Side-chain replacements in a minibinder against a pentapeptide repeat protein

The starting design was an 80-residue helical minibinder that lay mainly with its third helix across loops of its target, a pentapeptide repeat-containing protein from Rothia nasisuis. All structures and binding changes described here were predicted and scored by computation, and none was measured in the laboratory.

Target sequence, possibly one domain of the protein: AYLVGADLAGAGLQGAHLEGANLGGAHLEGAQLVGADLAGANLGGAHLERAYLAAANLEEADLEGAHLERAYLWDVHLEGANLMDARLDKASFFDEFEENPQNPEVRGRIIDQLKASAILPAEDELLKAEGFDQTLVDEIIQAHKEEQAGKEE

Starting binder: SDLVDELKAIQDSATEEERLEIAEELQEIINEEAEGLSRKEQAQFTQALAGIKEVYEENTLEAFKNAVDGLENAREQLAQ

Predicted starting complex, target first:
């Protein structure tokens, strides 16, 4: 679907089938996208502040420059996603209602989610995500580097 | 659902104290409904839980409506 610049703030899109959708620059603030299929979608520059993206499929999605501040991103599928220049202030990559980001199992899941992306957010943006410290960010970057080396083989 | 319909009927008139009491009850209901669900299924409650947190933090009508809408959305998705 062609939805460039569309105003979808707060939209109820849980489980929606949006594979390959063109949502560049769309306003999706607070949108309910839990479990939505956004595989291969263009979300470049999209406004996803406070969006509910838990368990969404973002495989191969283009999130370059996306505004993900305060978004709920736990268990998102990011294999092949482009997160270059994505904004992550207070974004949550863990279930902040039930989980502790100092718990090693939780940290391991965070690493697994982000290492699968094609392009990571900048290190300084990763440090702005909820519960991220320098140690976790270093581990994400190293795991991503290792994951990319394996794909080149 | 009867609960969601009831909450929607009173949400504009609920006092701050009532919103806090209901938020606590909603948390308990979500804990019970999420028991035994996969992580993907549990994610359906994220909006409701965010609304409940916002009620505790700022206790606005908007936060309360977000919690109620979140529970409705979660129940609809899980019923499919």
């Amino acid at each position: 679907a062609y939805l460039v610049g569309a105003d979808l703030a707060g939209a109820g899109l849980q489980g929606a089938h949006l594979e390959g959708a063109n949502l560049g620059g769309a306003h999706l603030e607070g949108a309910q996208l839990v479990g939505a299929d956004l595989a291969g979608a263009n979300l470049g520059g999209a406004h996803l502040e406070r969006a509910y993206l838990a368990a969404a499929n973002l495989e191969e999605a283009d999130l370059e420059g996306a505004h993900l501040e305060r978004a709920y991103l736990w268990d998102v599928h990011l294999e092949g996603a482009n997160l270059m220049d994505a904004r992550l202030d207070k974004a949550s990559f863990f279930d902040e209602f039930e989980e502790n980001p100092q718990n090693p199992e939780v940290r391991g899941r965070i690493i697994d989610q982000l290492k699968a992306s094609a392009i990571l957010p900048a290190e300084d943006e990763l440090l702005k995500a909820e519960g991220f410290d320098q140690t976790l960010v270093d581990e994400i970057i190293q795991a991503h580097k290792e994951e990319q080396a394996g794909k080149e083989e | 659902s009867d609960l969601v319909d009831e909450l929607k009927a009173i949400q504009d008139s609920a006092t701050e104290e009532e919103r806090l009491e209901i938020a606590e009850e909603l948390q308990e209901i979500i804990n019970e409904e999420a028991e035994g669900l996969s992580r993907k299924e549990q994610a359906q409650f994220t909006q409701a839980l965010a609304g409940i947190k916002e009620v505790y933090e700022e206790n606005t009508l908007e936060a309360f409506k977000n919690a109620v809408d979140g529970l409705e959305n979660a129940r609809e998705q899980l019923a499919q």

On helix 3, binder R39 rested on target W74 and formed salt bridges with target D75 and E99, close to the like charge of target R109. Binder A43, Q44, T46, Q47 and A50 covered a surface made of target Q32, V34, Y52, A54, Y72 and W74. Binder L49 and K53 lay against target F97, and K53 also paired with target E96. From helix 4, N66 hydrogen-bonded to target Y52 and Q77 touched target Q14. Every replacement below was made in the binder, and each mutant was compared with its parent, the best design up to that point.

The mutant R39L/L49F was inferior by the score. It could not be placed on the target with confidence, so its contacts are unknown. Leucine cannot make the salt bridges of R39 to target D75 and E99, a plausible cause, although the bulkier phenylalanine beside target F97 may also have mattered.

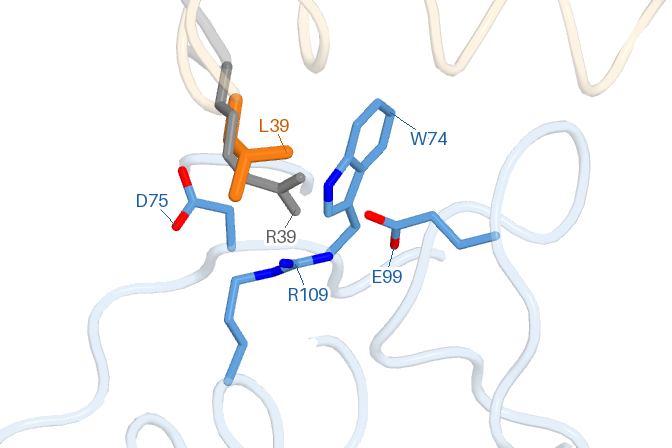
Close-up of R39L by target W74, D75, E99 and R109, with the old side chain in gray, the new one in orange and the target's residues in blue. Here and below, any dashes link polar atoms that lie close in one sampled model; the text goes by what most predictions agree on, which may be fewer bonds.

With A50Q, predicted affinity fell, and again no reliable binding mode emerged. The alanine had sat against the ring of target Y72. Since this was the only replacement, the result suggests that the spot had little room for a longer, polar side chain.

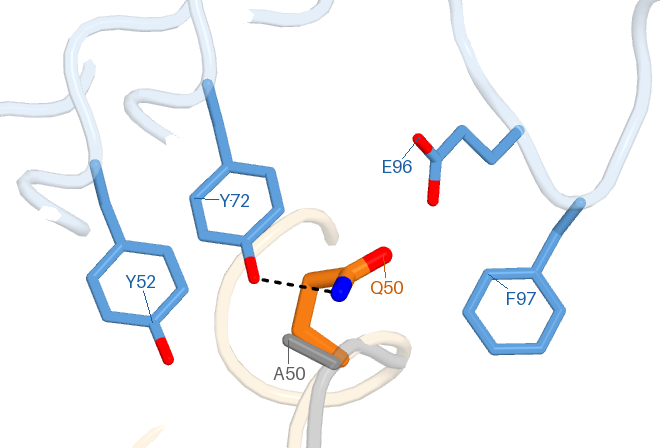
A50Q is shown with target Y52, Y72, E96 and F97.

N31R/L49K/N73D was superior by the score. On helix 2, N31 had only grazed target E98, whereas arginine formed a salt bridge with it. K49 kept the leucine's contact with target F97 and added a salt bridge to target D95, and D73 gained a hydrogen bond to target Q14. Binder Q27 and I52 also settled against target F97, and Q47 hydrogen-bonded to target Q32. Long basic side chains probably suit this loop, offering a hydrocarbon stem to its ring and a charge to its acids, but the gain cannot be assigned to one replacement. This mutant became the parent.

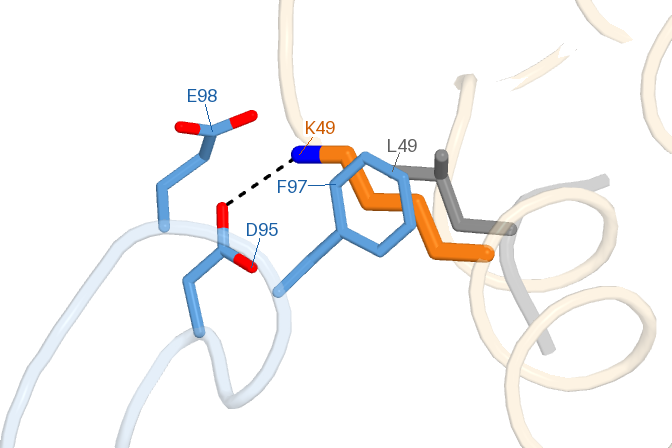
L49K is shown with target D95, F97 and E98.

Predicted affinity fell with Q27Y/K53V. The tyrosine gave up the glutamine's contact with target F97 and scarcely reached target E98. Valine touched target F97 but could not replace the lysine's salt bridge to target E96, and binder I52 lost contact with the ring. A new pairing of binder K49 with target E98 apparently did not compensate.

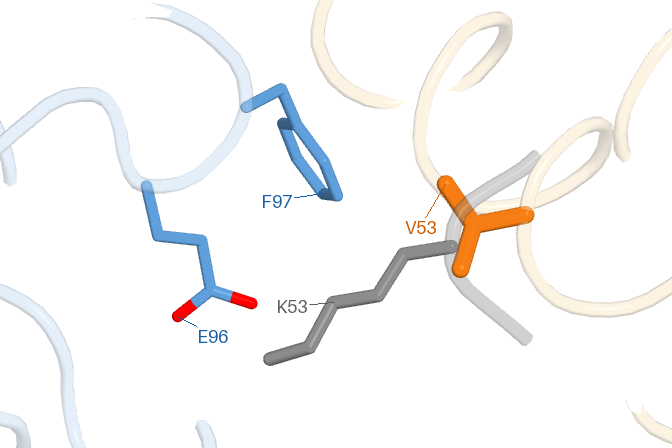
K53V is shown with target E96 and F97.

T46F left the score essentially unchanged. Threonine had lain against target Y72, while phenylalanine reached target A54, W74 and D95 instead, and binder Q77 lost its contact with target Q14. The position seemed to accept a large ring without profiting from it, and the parent was retained.

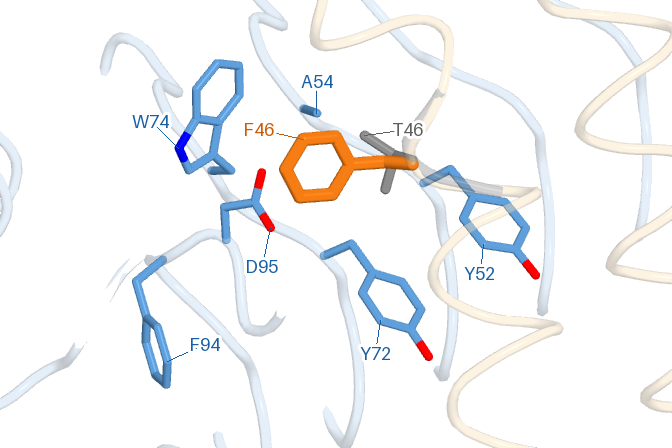
T46F is shown with target Y52, A54, Y72, W74, F94 and D95.

Q47E/K53I/D73A proved inferior by the score. E47 remained against target Q32 and Y52 but lost the hydrogen bond to Q32. I53 touched target E96 and F97 without a salt bridge, and A73 could not hydrogen-bond to target Q14. The bond from binder N66 to target Y52 also disappeared. Simple contact was probably a poor substitute for these polar interactions.

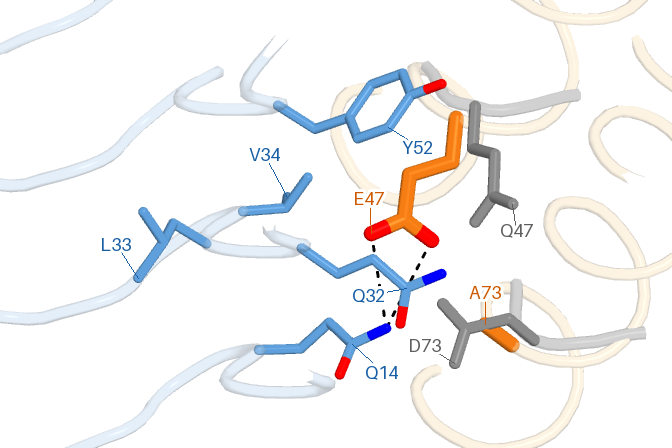
Q47E and D73A are shown with target Q14, Q32, L33, V34 and Y52.

For K49L/D73E/Q77N, predicted affinity fell. Restoring leucine at position 49 preserved the contact with target F97 but removed the salt bridge to target D95. The longer E73 and the shorter N77 both drifted to the edge of contact with target Q14. Either the missing charge or the loosened hold of helix 4 could account for the decline.

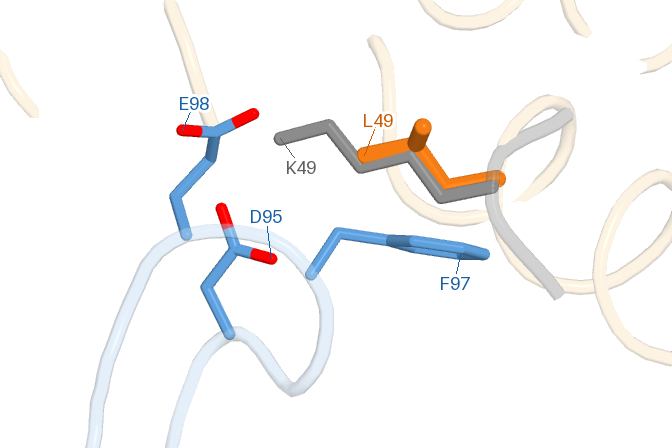
K49L is shown with target D95, F97 and E98.

L37A/R39K/Q47F was far inferior by the score, and its position on the target was uncertain. L37, in a binder loop, had made no lasting target contact, though it may have supported the fold. Lysine kept the charge of R39 but lacked the flat, branched group that helps arginine engage two acids and a ring, while phenylalanine could not reproduce the hydrogen bond from Q47 to target Q32. Their effects could not be separated.

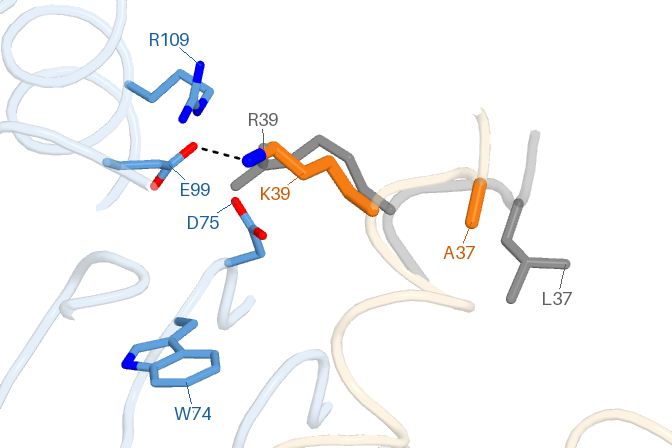
R39K and L37A are shown with target W74, D75, E99 and R109.

Predicted affinity fell with K53R/N66K/D73E. R53 retained the salt bridge to target E96, and this time E73 kept the hydrogen bond to target Q14. However, K66 lost the asparagine's bond to target Y52, and binder Q77 no longer rested on target Q14. These losses may have mattered more than the two conservative replacements.

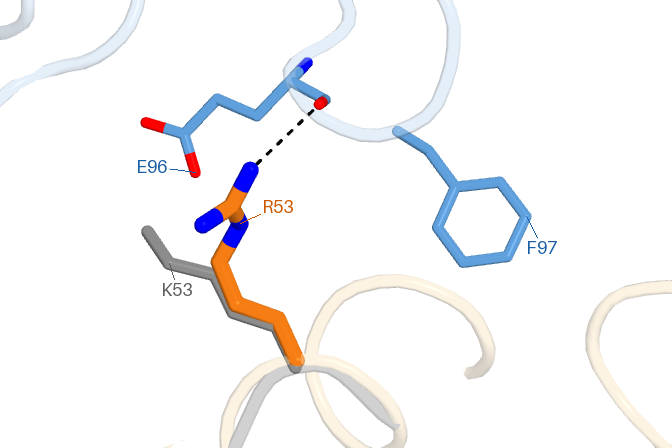
K53R is shown with target E96 and F97.

With Q47K alone, predicted affinity rose. The lysine lay against target Q32 and Y52, although the glutamine's hydrogen bond to Q32 was gone, as was that of binder N66 to target Y52. Elsewhere, binder K49 gained a salt bridge to target E98 and K53 regained target F97. Lysine's flexible stem may have let the helix sit better against the acidic loop, but its own contacts do not explain the gain. The mutant became the parent, and in it binder D73 hydrogen-bonded to target Q32.

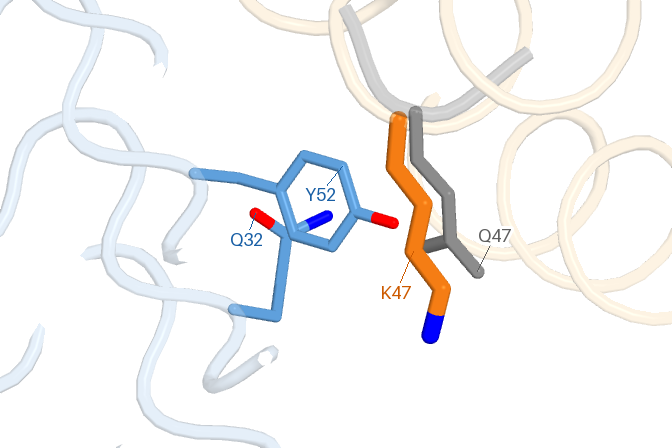
Q47K is shown with target Q32 and Y52.

K53W/N66I/D73K was far inferior by the score and yielded no dependable model of the complex. Tryptophan removed the charge that had paired with target E96, and lysine reversed the charge of the aspartate bonded to target Q32. N66 had been only marginally in touch with target Y52, so the other two replacements are the likelier causes.

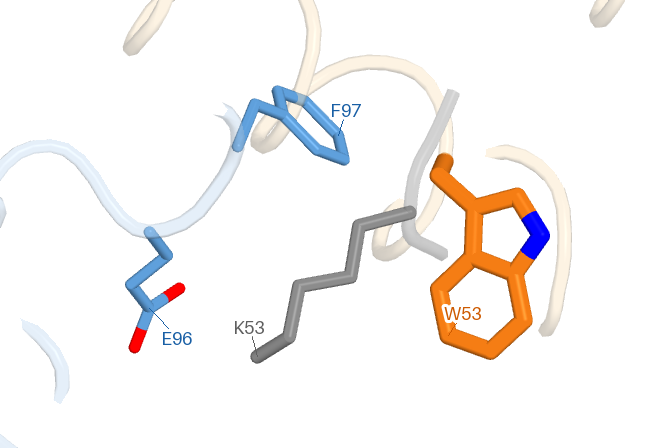
K53W, laid onto the parent's pose, is shown with target E96 and F97.

Predicted affinity fell sharply with R39Y/D73A. Tyrosine hydrogen-bonded to target D75, but the arginine's two salt bridges and its contacts with target W74 and R109 were lost. A73 also gave up the hydrogen bond to target Q32. A neutral hydroxyl was probably no match for a positive charge shared between two acids.

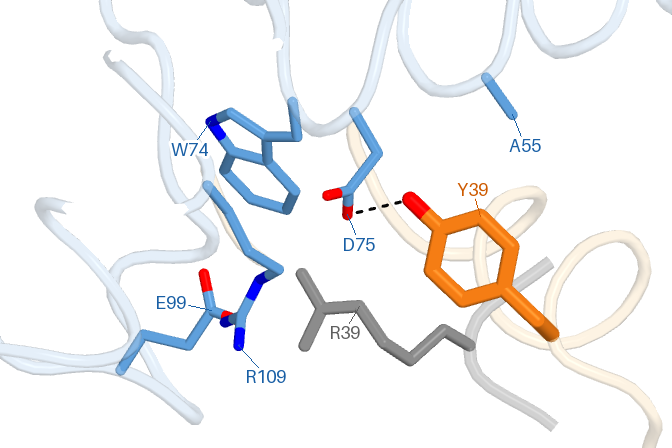
R39Y is shown with target A55, W74, D75, E99 and R109.

Q42V/K47Y was also far inferior by the score. Valine made closer contact with target W74 than glutamine had, tyrosine lay on target Q32 and Y52 as lysine had, and binder D73 switched its hydrogen bond from target Q32 to Q14. These contacts do not explain so large a drop, though the lost positive charge or valine's weak preference for helices might contribute.

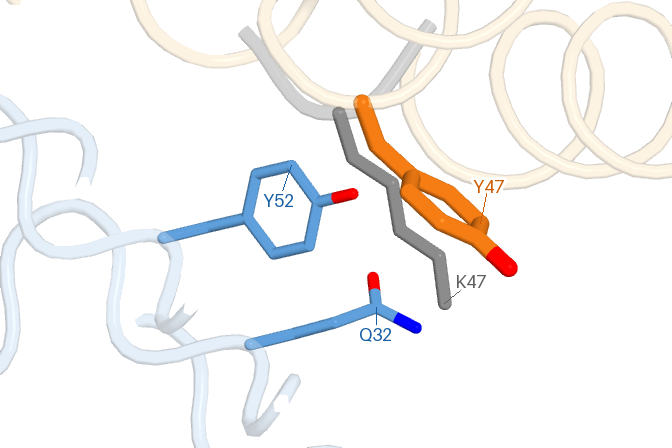
K47Y is shown with target Q32 and Y52.

With R31V/Q44R/K53T, predicted affinity fell. Position 31 only brushed target E98 before and after, as did position 44 with target V34. The clearer change was at position 53, where the short threonine lost the salt bridge to target E96 and most of the contact with target F97. Binder K49 also parted from target E98, suggesting a generally weaker hold on this loop.

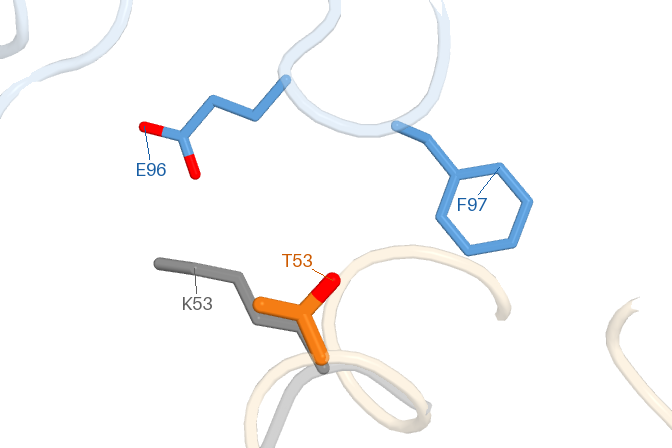
K53T is shown with target E96 and F97.

Q44Y/K49P lowered predicted affinity steeply. Tyrosine reached target V34 better than glutamine had, but proline, while still touching target F97, forfeited the salt bridges to target D95 and E98. Proline also lacks the backbone hydrogen that a helix needs. Distortion of helix 3 would fit the contacts lost between binder T46 and target A54 and between binder I52 and target F97.

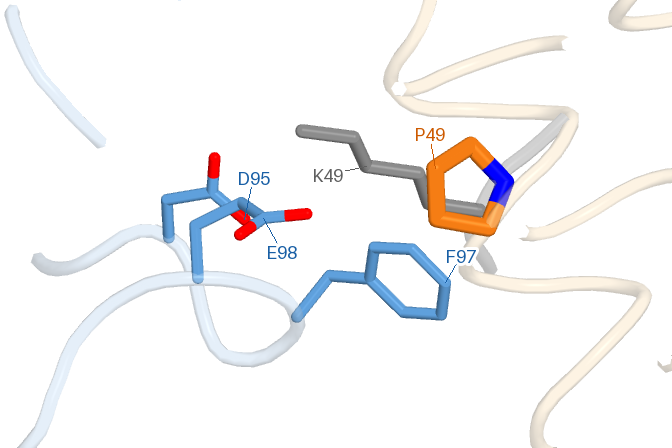
K49P is shown with target D95, F97 and E98.

A43L/I52F/Q77D was far inferior by the score. Leucine extended the alanine's contacts with target A54 and W74 to A55 and D75, but binder R39 came away from target W74 and R109, perhaps crowded out. F52 lost the isoleucine's contact with target F97, and binder K49 lost its bridge to target E98. A new hydrogen bond from D77 to target Q14 and a salt bridge from binder E54 to target R50 did not rescue the mutant.

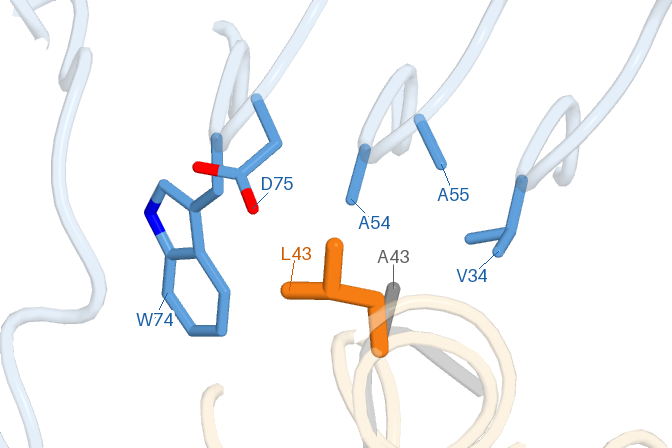
A43L is shown with target V34, A54, A55, W74 and D75.

Predicted affinity fell with R39E. Both of the arginine's salt bridges vanished, and the glutamate sat near the like charge of target D75. Binder A43 also lost target W74, which met binder T46 and K49 instead. This single replacement suggests that complementing the two acids mattered more than relieving repulsion from target R109.

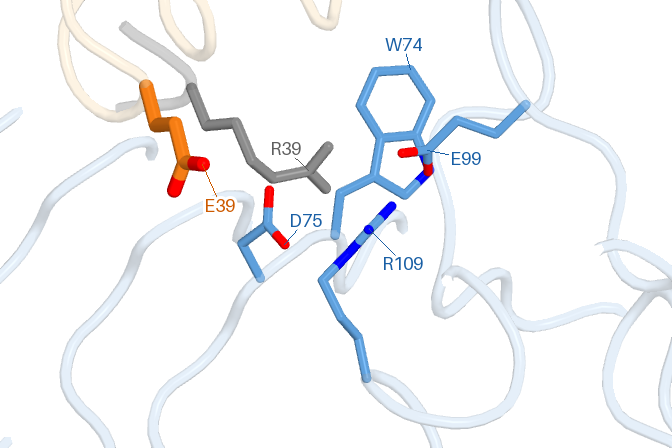
R39E is shown with target W74, D75, E99 and R109.

K49R/Q77N was inferior by the score. Arginine kept both salt bridges, to target D95 and E98, and the contact with target F97, while N77 still touched target Q14. The only apparent loss was the hydrogen bond from binder D73 to target Q32, so the contacts gave little explanation.

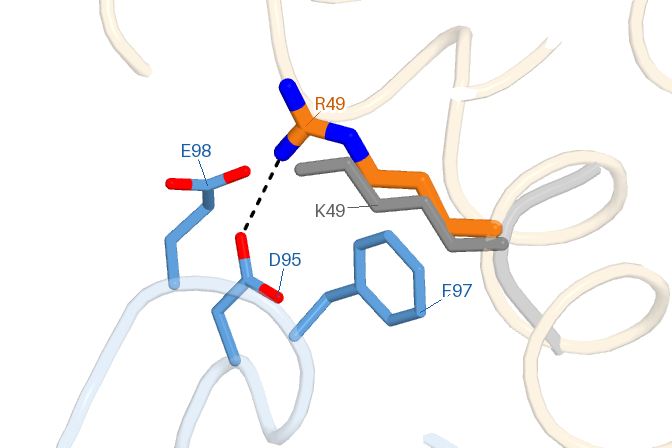
K49R is shown with target D95, F97 and E98.

With Q27L/A50G, predicted affinity rose. Leucine lay against target F97, which the glutamine had hardly reached in this parent, while glycine relinquished most of the alanine's contact with target Y52 and Y72. Binder R31 now rested on target E98 and hydrogen-bonded to the backbone of target F97, and binder T46 gained target Y52. Leucine may have improved the hydrophobic cover of F97 and glycine may have allowed a closer approach, but neither was tested alone. Both were kept.

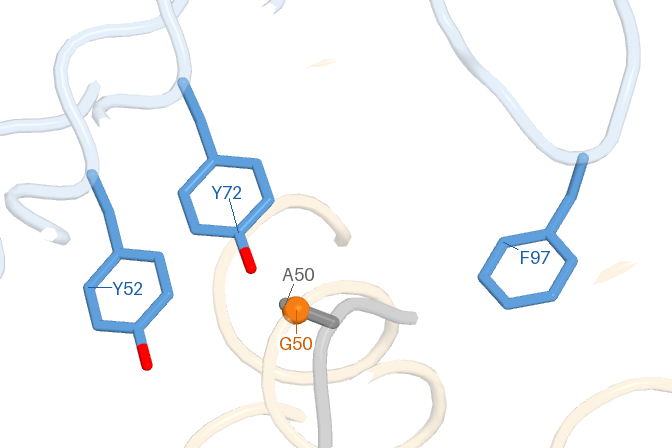
A50G is shown with target Y52, Y72 and F97.

That mutant was the best design overall, carrying Q27L/N31R/Q47K/L49K/A50G/N73D relative to the start. It was far superior to the starting design by the score, and its interface was predicted with confidence.

Final binder: SDLVDELKAIQDSATEEERLEIAEELLEIIREEAEGLSRKEQAQFTKAKGGIKEVYEENTLEAFKNAVDGLEDAREQLAQ

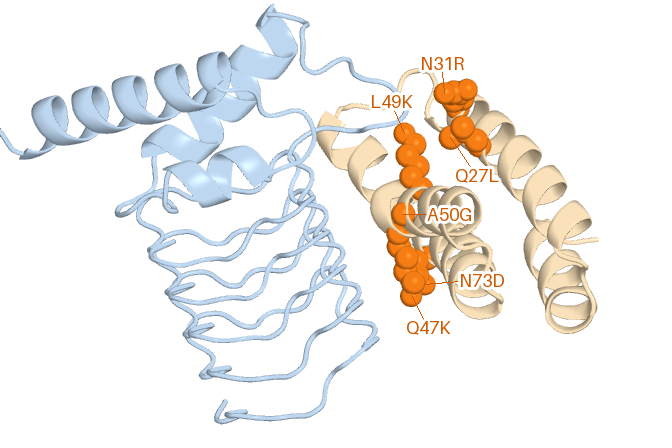
The whole final complex is shown with the target in pale blue, the binder in pale orange and the side chains that differ from the start as orange spheres.

For this target, the predictions favor a binder that surrounds target F97 with aliphatic side chains and meets the neighboring acids with long basic ones. In the final model, binder L27, I52, Y56 and the stems of K49 and K53 covered the ring, while R31, K49 and K53 paired with target D95, E96 and E98. They also favor arginine at binder position 39, between target D75 and E99. Every mutant that replaced R39, K49 or K53 was inferior, although only R39E was tested alone.

Across the target's tyrosines and W74, the predictions favor lysine at binder position 47 and a small residue at 50, and perhaps at 43, while 46 tolerated a ring. At the edge, binder D73 and Q77 met target Q32 and Q14, and binder E54, E57 and E58 paired with target R50 and R70, though those three glutamates were never varied. The predictions argue against an acid at 39, glutamine at 50 and, less directly, proline within helix 3, aromatic residues at 47, or trading salt bridges for extra bulk.